Q: The target is a methyltransferase from Paenibacillus, possibly a single domain of it: MNARIEHIRKEEREYHENYYEHYSLYEKGTWLHKPVGVVLRMANRLNTGKPLNMLDLGCGIGRNSIPLAEIAMPAGGKVVCVDLLGKALTKLRQYASKFGVKSAIVTEKSDISDYVIPPDTYDYMIACSSLEHVKSEASLHKVLKSMADGTKVGGINTIVMHTNIEEYDIATGKKRETLFEIIKSKDDVLNLLSRNYDGWERLHLQEEPLELEINRGDDPVMLKADSVTIAVIKR

The starting minibinder is: KIYSVEDLRRVARRKGPFTSMVLDAILKDSGLVEIPSPEEARAIGRRQLRREYGDDEDLIEYPLDVLSAIMAEA

Predicted structure:
Amino acid sequence: MNARIEHIRKEEREYHENYYEHYSLYEKGTWLHKPVGVVLRMANRLNTGKPLNMLDLGCGIGRNSIPLAEIAMPAGGKVVCVDLLGKALTKLRQYASKFGVKSAIVTEKSDISDYVIPPDTYDYMIACSSLEHVKSEASLHKVLKSMADGTKVGGINTIVMHTNIEEYDIATGKKRETLFEIIKSKDDVLNLLSRNYDGWERLHLQEEPLELEINRGDDPVMLKADSVTIAVIKR
Amino acid sequence: KIYSVEDLRRVARRKGPFTSMVLDAILKDSGLVEIPSPEEARAIGRRQLRREYGDDEDLIEYPLDVLSAIMAEA
Repeated sequence: MNARIEHIRKEEREYHENYYEHYSLYEKGTWLHKPVGVVLRMANRLNTGKPLNMLDLGCGIGRNSIPLAEIAMPAGGKVVCVDLLGKALTKLRQYASKFGVKSAIVTEKSDISDYVIPPDTYDYMIACSSLEHVKSEASLHKVLKSMADGTKVGGINTIVMHTNIEEYDIATGKKRETLFEIIKSKDDVLNLLSRNYDGWERLHLQEEPLELEINRGDDPVMLKADSVTIAVIKR
Repeated sequence: KIYSVEDLRRVARRKGPFTSMVLDAILKDSGLVEIPSPEEARAIGRRQLRREYGDDEDLIEYPLDVLSAIMAEA
């Protein structure tokens, strides 16, 4: 793994671990405030009383996994929650216990770049703000293919991916090095997703600007991007 | 399964954050007398969720569906 990726991953680990220590899941005024609406809508579309097998790639402390588990639990379904950060998964398990969904949660500590998805296994997969953090462009292609192959016929993938990512120092207003492993244009991401899901039916596509205050060490930074949300169903 | 305000209060402590918010709003509205009808409970819950999350209908509808399933036993 090259020095750039190692640096980015160190900075991102420090940011996320510090954030999870200072803010609670669903706290107002944070990016943890609520789950992604489309993620829930697609899960509800699949919720016909049979046990759903779900996968959350890059789950963090459970912003989306917790409500998915609440949806899945009555029929004996499961949400497999994958994240690189052991501290995130520890918090997710604590929240799952607090919110009564522990029996529907399975946690796995892994880099999603290296995570093995068995073919034809999952009814529902999500990757929200996580594919930008895979090790390389080659890893991104492999993960996307693995998600498609791992999804059952009639299953859904929902993806939120940030594009055109830039970082600005808030104190000076100046552009700075963008500390994301994958930085792609919106058109490149849309083309990649279109090729990866060729033959699938698109249920949702939304593009919207993102501005988010984050920290890089002690520096307040404005993250700017064009966020893409897509949901596709395998026919 | 839900026969009393105390039953509803007990269940509220064991639900996800959005479902718990709905149940807490119903408990506040009902006082200590009786739980509302399923239709009234759903209206109370929708109003509370909209107050907190606005027009995010996908977030709003899932906990109301959980509420309806809980109250189907009443």

A: All structures here are computed, and the effect of each substitution is inferred from a predicted interface rather than measured.

Q: Binder G16 sits in a loop, its backbone hydrogen-bonded to target E70. What does G16→E do?

A: The variant underperforms badly in silico, with no reliable pose. A side chain may crowd this turn, and an acidic one could also repel E70.

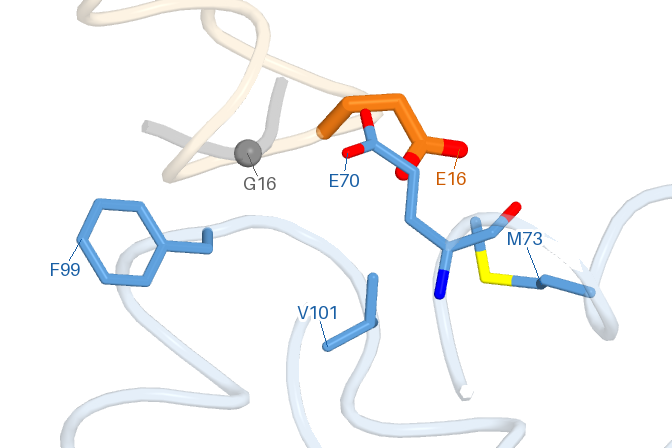
G16→E overlaid on the parent's pose near target E70 and F99, with the old side chain gray, the new one orange and target residues blue. Each close-up shows one of several predicted models, with close polar atoms joined by dashes; some don't hold up in repeat predictions, and the text doesn't count them.

Q: Binder K15, in helix 1, only grazes target E70 and F99. What about K15→L?

A: It performs on a par with the parent and is not kept. Leucine brushes the same residues, so the positive charge seems dispensable.

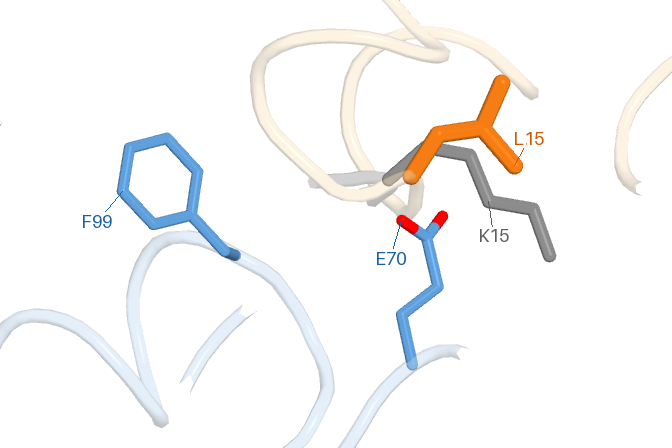
K15→L with target E70 and F99.

Q: Binder Y62, in helix 4, lies against target L40, P67, E70 and I71 and hydrogen-bonds to E70. How does Y62→H fare?

A: It underperforms, and its placement becomes uncertain. The smaller, more polar ring probably covers this largely nonpolar patch less well.

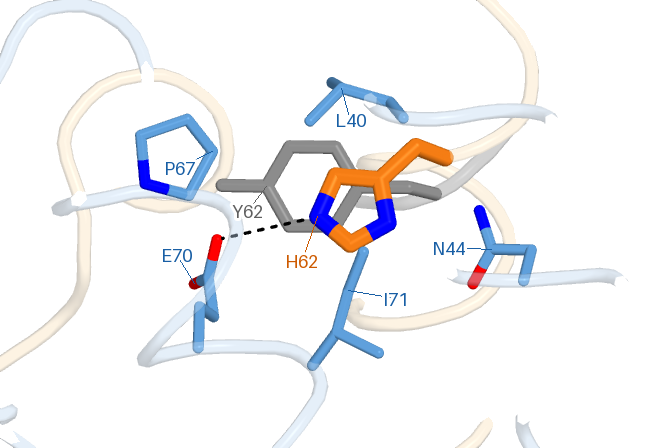
Y62→H with target L40, P67, E70 and I71.

Q: Next, Y62→E comes with F18→Y, in binder helix 2, where phenylalanine rests on target Y26 and P35. What happens?

A: The pair falls far below the parent, without a trustworthy pose. Glutamate would put a charge against nonpolar residues and near target E70, a plausible cause, though this variant cannot separate the substitutions.

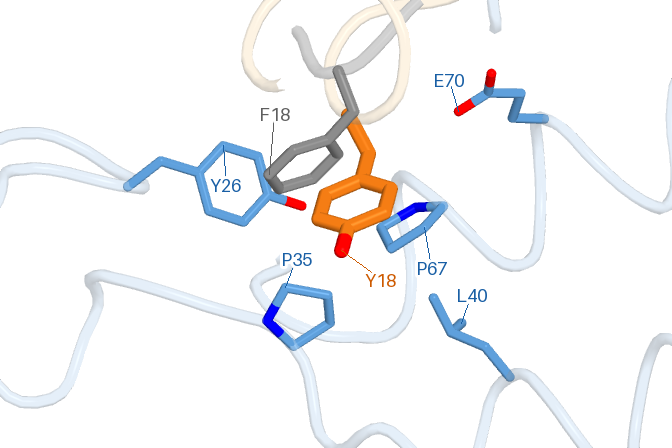
F18→Y with target Y26, P35 and P67.

Q: Binder R13, in helix 1, skims target K98, while binder E52, in helix 3, forms a salt bridge with target K28. What of R13→M with E52→H?

A: Together they underperform heavily, and the model cannot place the binder with confidence. Losing the salt bridge may matter, but either substitution could contribute.

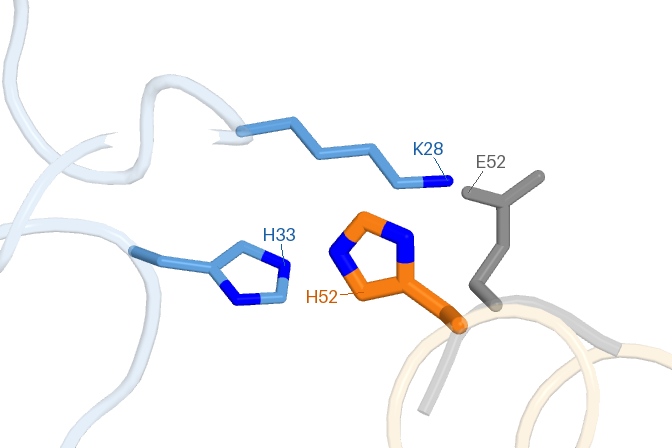
E52→H with target K28 and H33.

Q: And R13→L alone, replacing that same lightly touching arginine?

A: The result is essentially unchanged, so the parent stays. Leucine makes no lasting target contact. Arginine seems unnecessary here, which points suspicion toward E52→H in the previous variant.

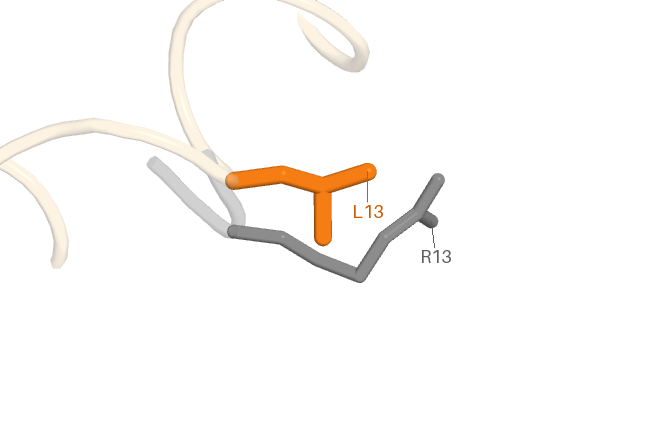
R13→L, with no target residue close enough to draw.

Q: Binder P63, in helix 4, has no consistent contact with the target. What does P63→N do?

A: It outperforms by a wide margin and becomes the parent. Asparagine makes no consistent contact either, but the interface shifts. Binder F18 now meets target P67, and the backbones of binder F18 and T19 hydrogen-bond to target E70. Meanwhile, binder G16 loses its bond to E70, P17 leaves target Y26, and D56 gives up a salt bridge with target K34. Proline disrupts helical hydrogen bonding, so removing it may let helix 4 settle and reseat the binder.

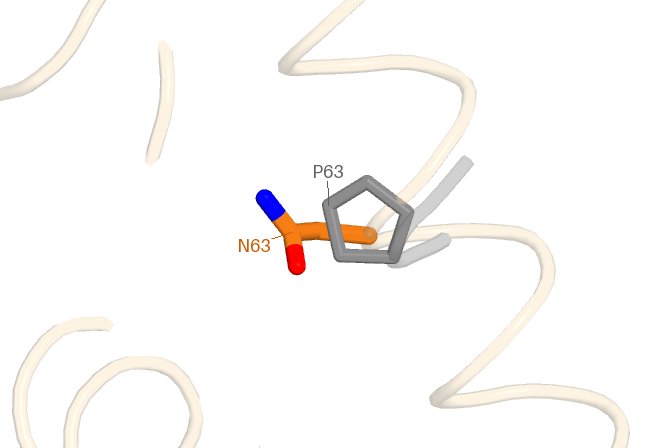
P63→N with the two binders superimposed and no target residue close enough to draw.

Q: Binder E52 now pairs with target K28 and hydrogen-bonds to H33, while binder L59, in helix 4, sits against target K34, P35 and G37. What about E52→M with L59→G?

A: This variant underperforms sharply. Methionine only brushes H33 and K34, and glycine scarcely reaches G37. Binder M21 gains contact with target F99, but binder Y53, D55 and Y62 lose their contacts with target H33, K34 and I71, respectively. Lost charge pairing, lost packing and a looser helix could all contribute.

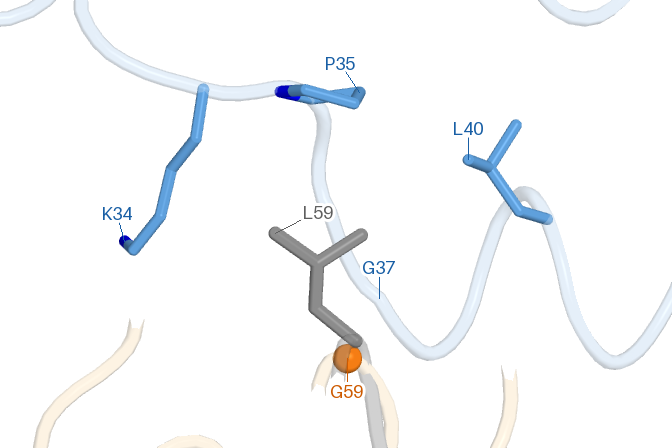
L59→G with target K34, P35 and G37.

Q: Binder D56, in a loop, hydrogen-bonds to the backbone of target G37. How does D56→Q compare?

A: It does much worse in silico. Glutamine leans on target K34 instead, and the salt bridge from binder D55 to K34 disappears. Aspartate's short reach and negative charge probably suit the backbone at the start of this target helix.

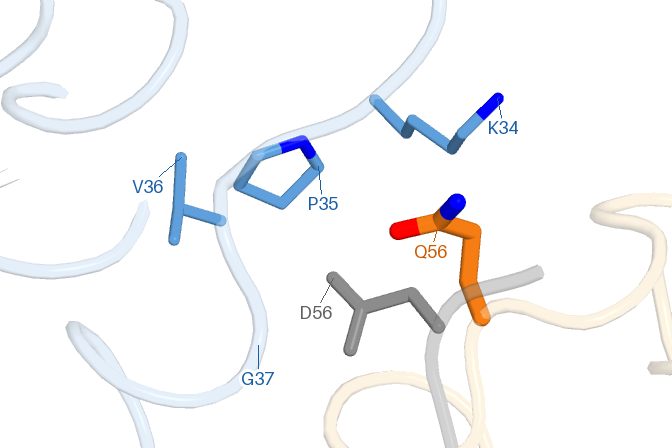
D56→Q with target K34, P35, V36 and G37.

Q: Binder G16 now just grazes target E70, and binder Y62 lies on target L40, R41, N44 and I71. What follows from G16→K with Y62→Q?

A: The combination underperforms severely and yields no dependable pose. Lysine may crowd the turn, and glutamine lacks tyrosine's broad ring, but their effects cannot be separated.

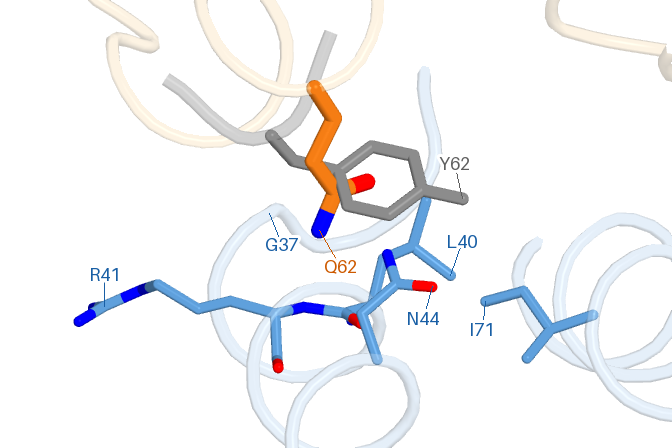
Y62→Q with target L40, R41, N44 and I71.

Q: Binder K15 is in only glancing contact with target E70. What does K15→M give?

A: It outperforms the parent and is carried forward. Methionine also only grazes E70, while binder F18 gains packing against target F99. The benefit may be indirect, and the contacts don't explain why methionine helps when leucine, in an earlier parent, did not.

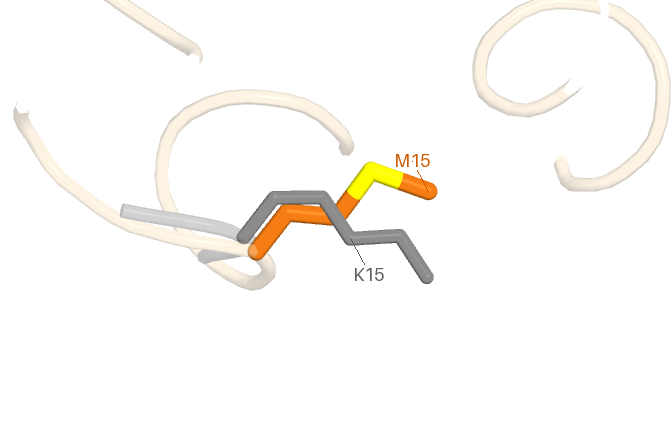
K15→M, with no target residue close enough to draw.

Q: At the start of binder helix 2, P17 touches target F99, while F18 contacts target Y26, P35, P67 and F99 and bonds to E70 through its backbone. What about P17→A with F18→Y?

A: The pair outperforms and becomes the parent. Alanine keeps the F99 contact and adds a backbone hydrogen bond to E70, plausibly through the amide hydrogen that proline lacks. Tyrosine keeps phenylalanine's contacts, while binder E52 loses its bond to target H33. Neither substitution can take sole credit, but tyrosine's acceptance here suggests Y62→E was the trouble in their earlier pairing.

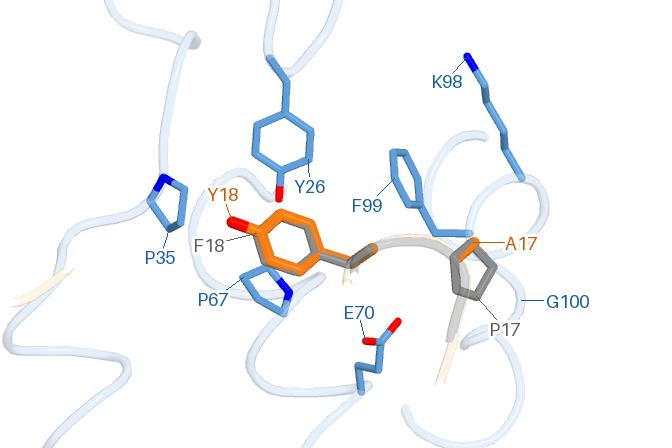
P17→A and F18→Y with target Y26, P35, P67, E70 and F99.

Q: Binder Y62 still covers target L40, R41, N44 and I71. How does Y62→W do?

A: It underperforms by a large margin, leaving the pose unresolved. Tryptophan may be too bulky. Since histidine also fell short, the site seems to need tyrosine's particular shape more than just an aromatic ring.

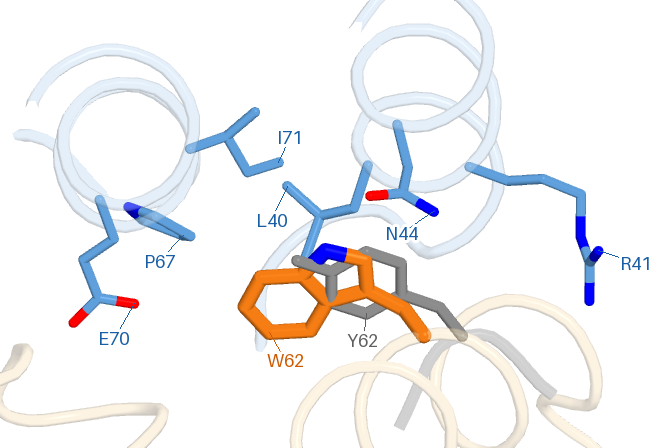
Y62→W with target L40, R41, N44 and I71.

Q: Binder Y18 nestles among target Y26, P35, P67 and F99, with its backbone bonded to E70. Binder T19 bonds to E70 through both backbone and side chain. What of Y18→D with T19→R?

A: The variant drops far behind the parent, with no credible placement. Aspartate would replace a well-packed ring with a charge, and arginine, though complementary to E70, may be too long to mimic threonine. Either could be responsible.

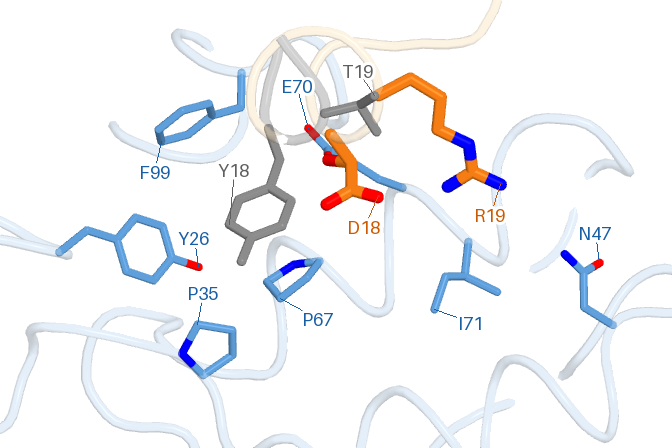
Y18→D and T19→R with target Y26, P35, P67, E70 and F99.

Q: Binder G16 lightly touches target E70, the residue that binder T19 hydrogen-bonds to. What happens with G16→F and T19→N?

A: They underperform greatly, and no pose is convincing. Phenylalanine may overfill the turn, and asparagine may miss threonine's bonding geometry, though neither effect is isolated.

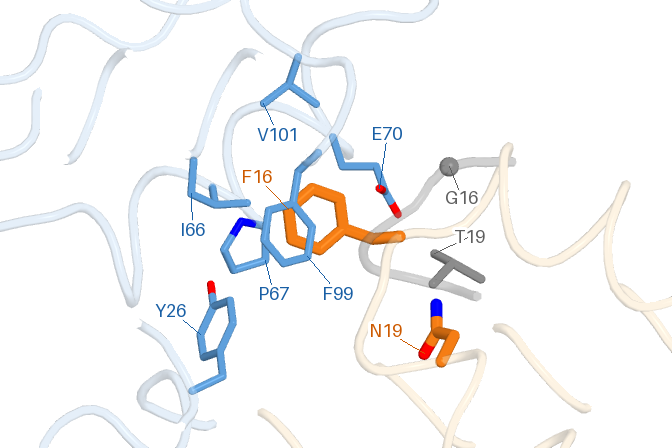
G16→F and T19→N overlaid on the parent's pose near target Y26, P67, E70 and F99.

Q: Which design is best overall?

A: The one carrying K15→M, P17→A, F18→Y and P63→N, which far outperforms the start in silico and has a confidently predicted interface: KIYSVEDLRRVARRMGAYTSMVLDAILKDSGLVEIPSPEEARAIGRRQLRREYGDDEDLIEYNLDVLSAIMAEA

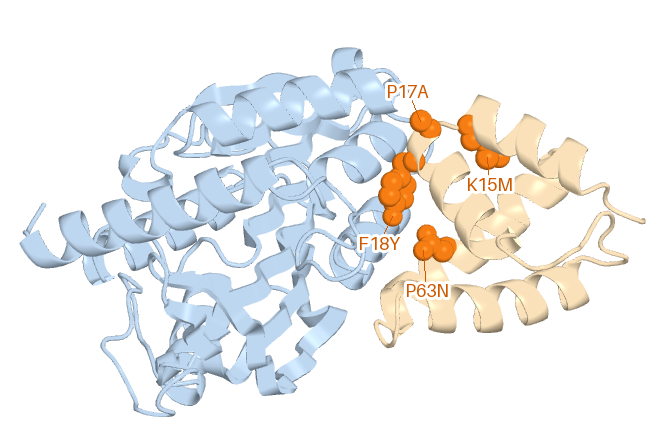
The final complex, with the target pale blue, the binder pale orange and side chains that differ from the start as orange spheres.

Q: What does this target want from a binder?

A: The predictions favor a helix start that offers backbone hydrogen bonds to target E70 from binder positions 17 to 19. Alanine fits at 17, an aromatic ring at 18 packs among target Y26, P35, P67 and F99, and threonine at 19 adds a side-chain bond. Binder M21 also covers Y26 and F99.

Elsewhere, they favor binder Y62 against target L40, R41, N44 and I71, binder L59 against target K34, P35 and G37, and short, acidic D56 at the backbone of G37. Binder E52 pairs with target K28, although it was never changed alone. Binder D58 pairs with target R41, and binder Y53 rests on target H33 and K34, both untested.

Away from the main contacts, asparagine beats proline at binder position 63, methionine helps at 15, and 13 tolerates leucine. The predictions argue against replacing binder G16, D56 or Y62 and, less directly, against stripping the charge from 52 or the nonpolar bulk from 18 and 59.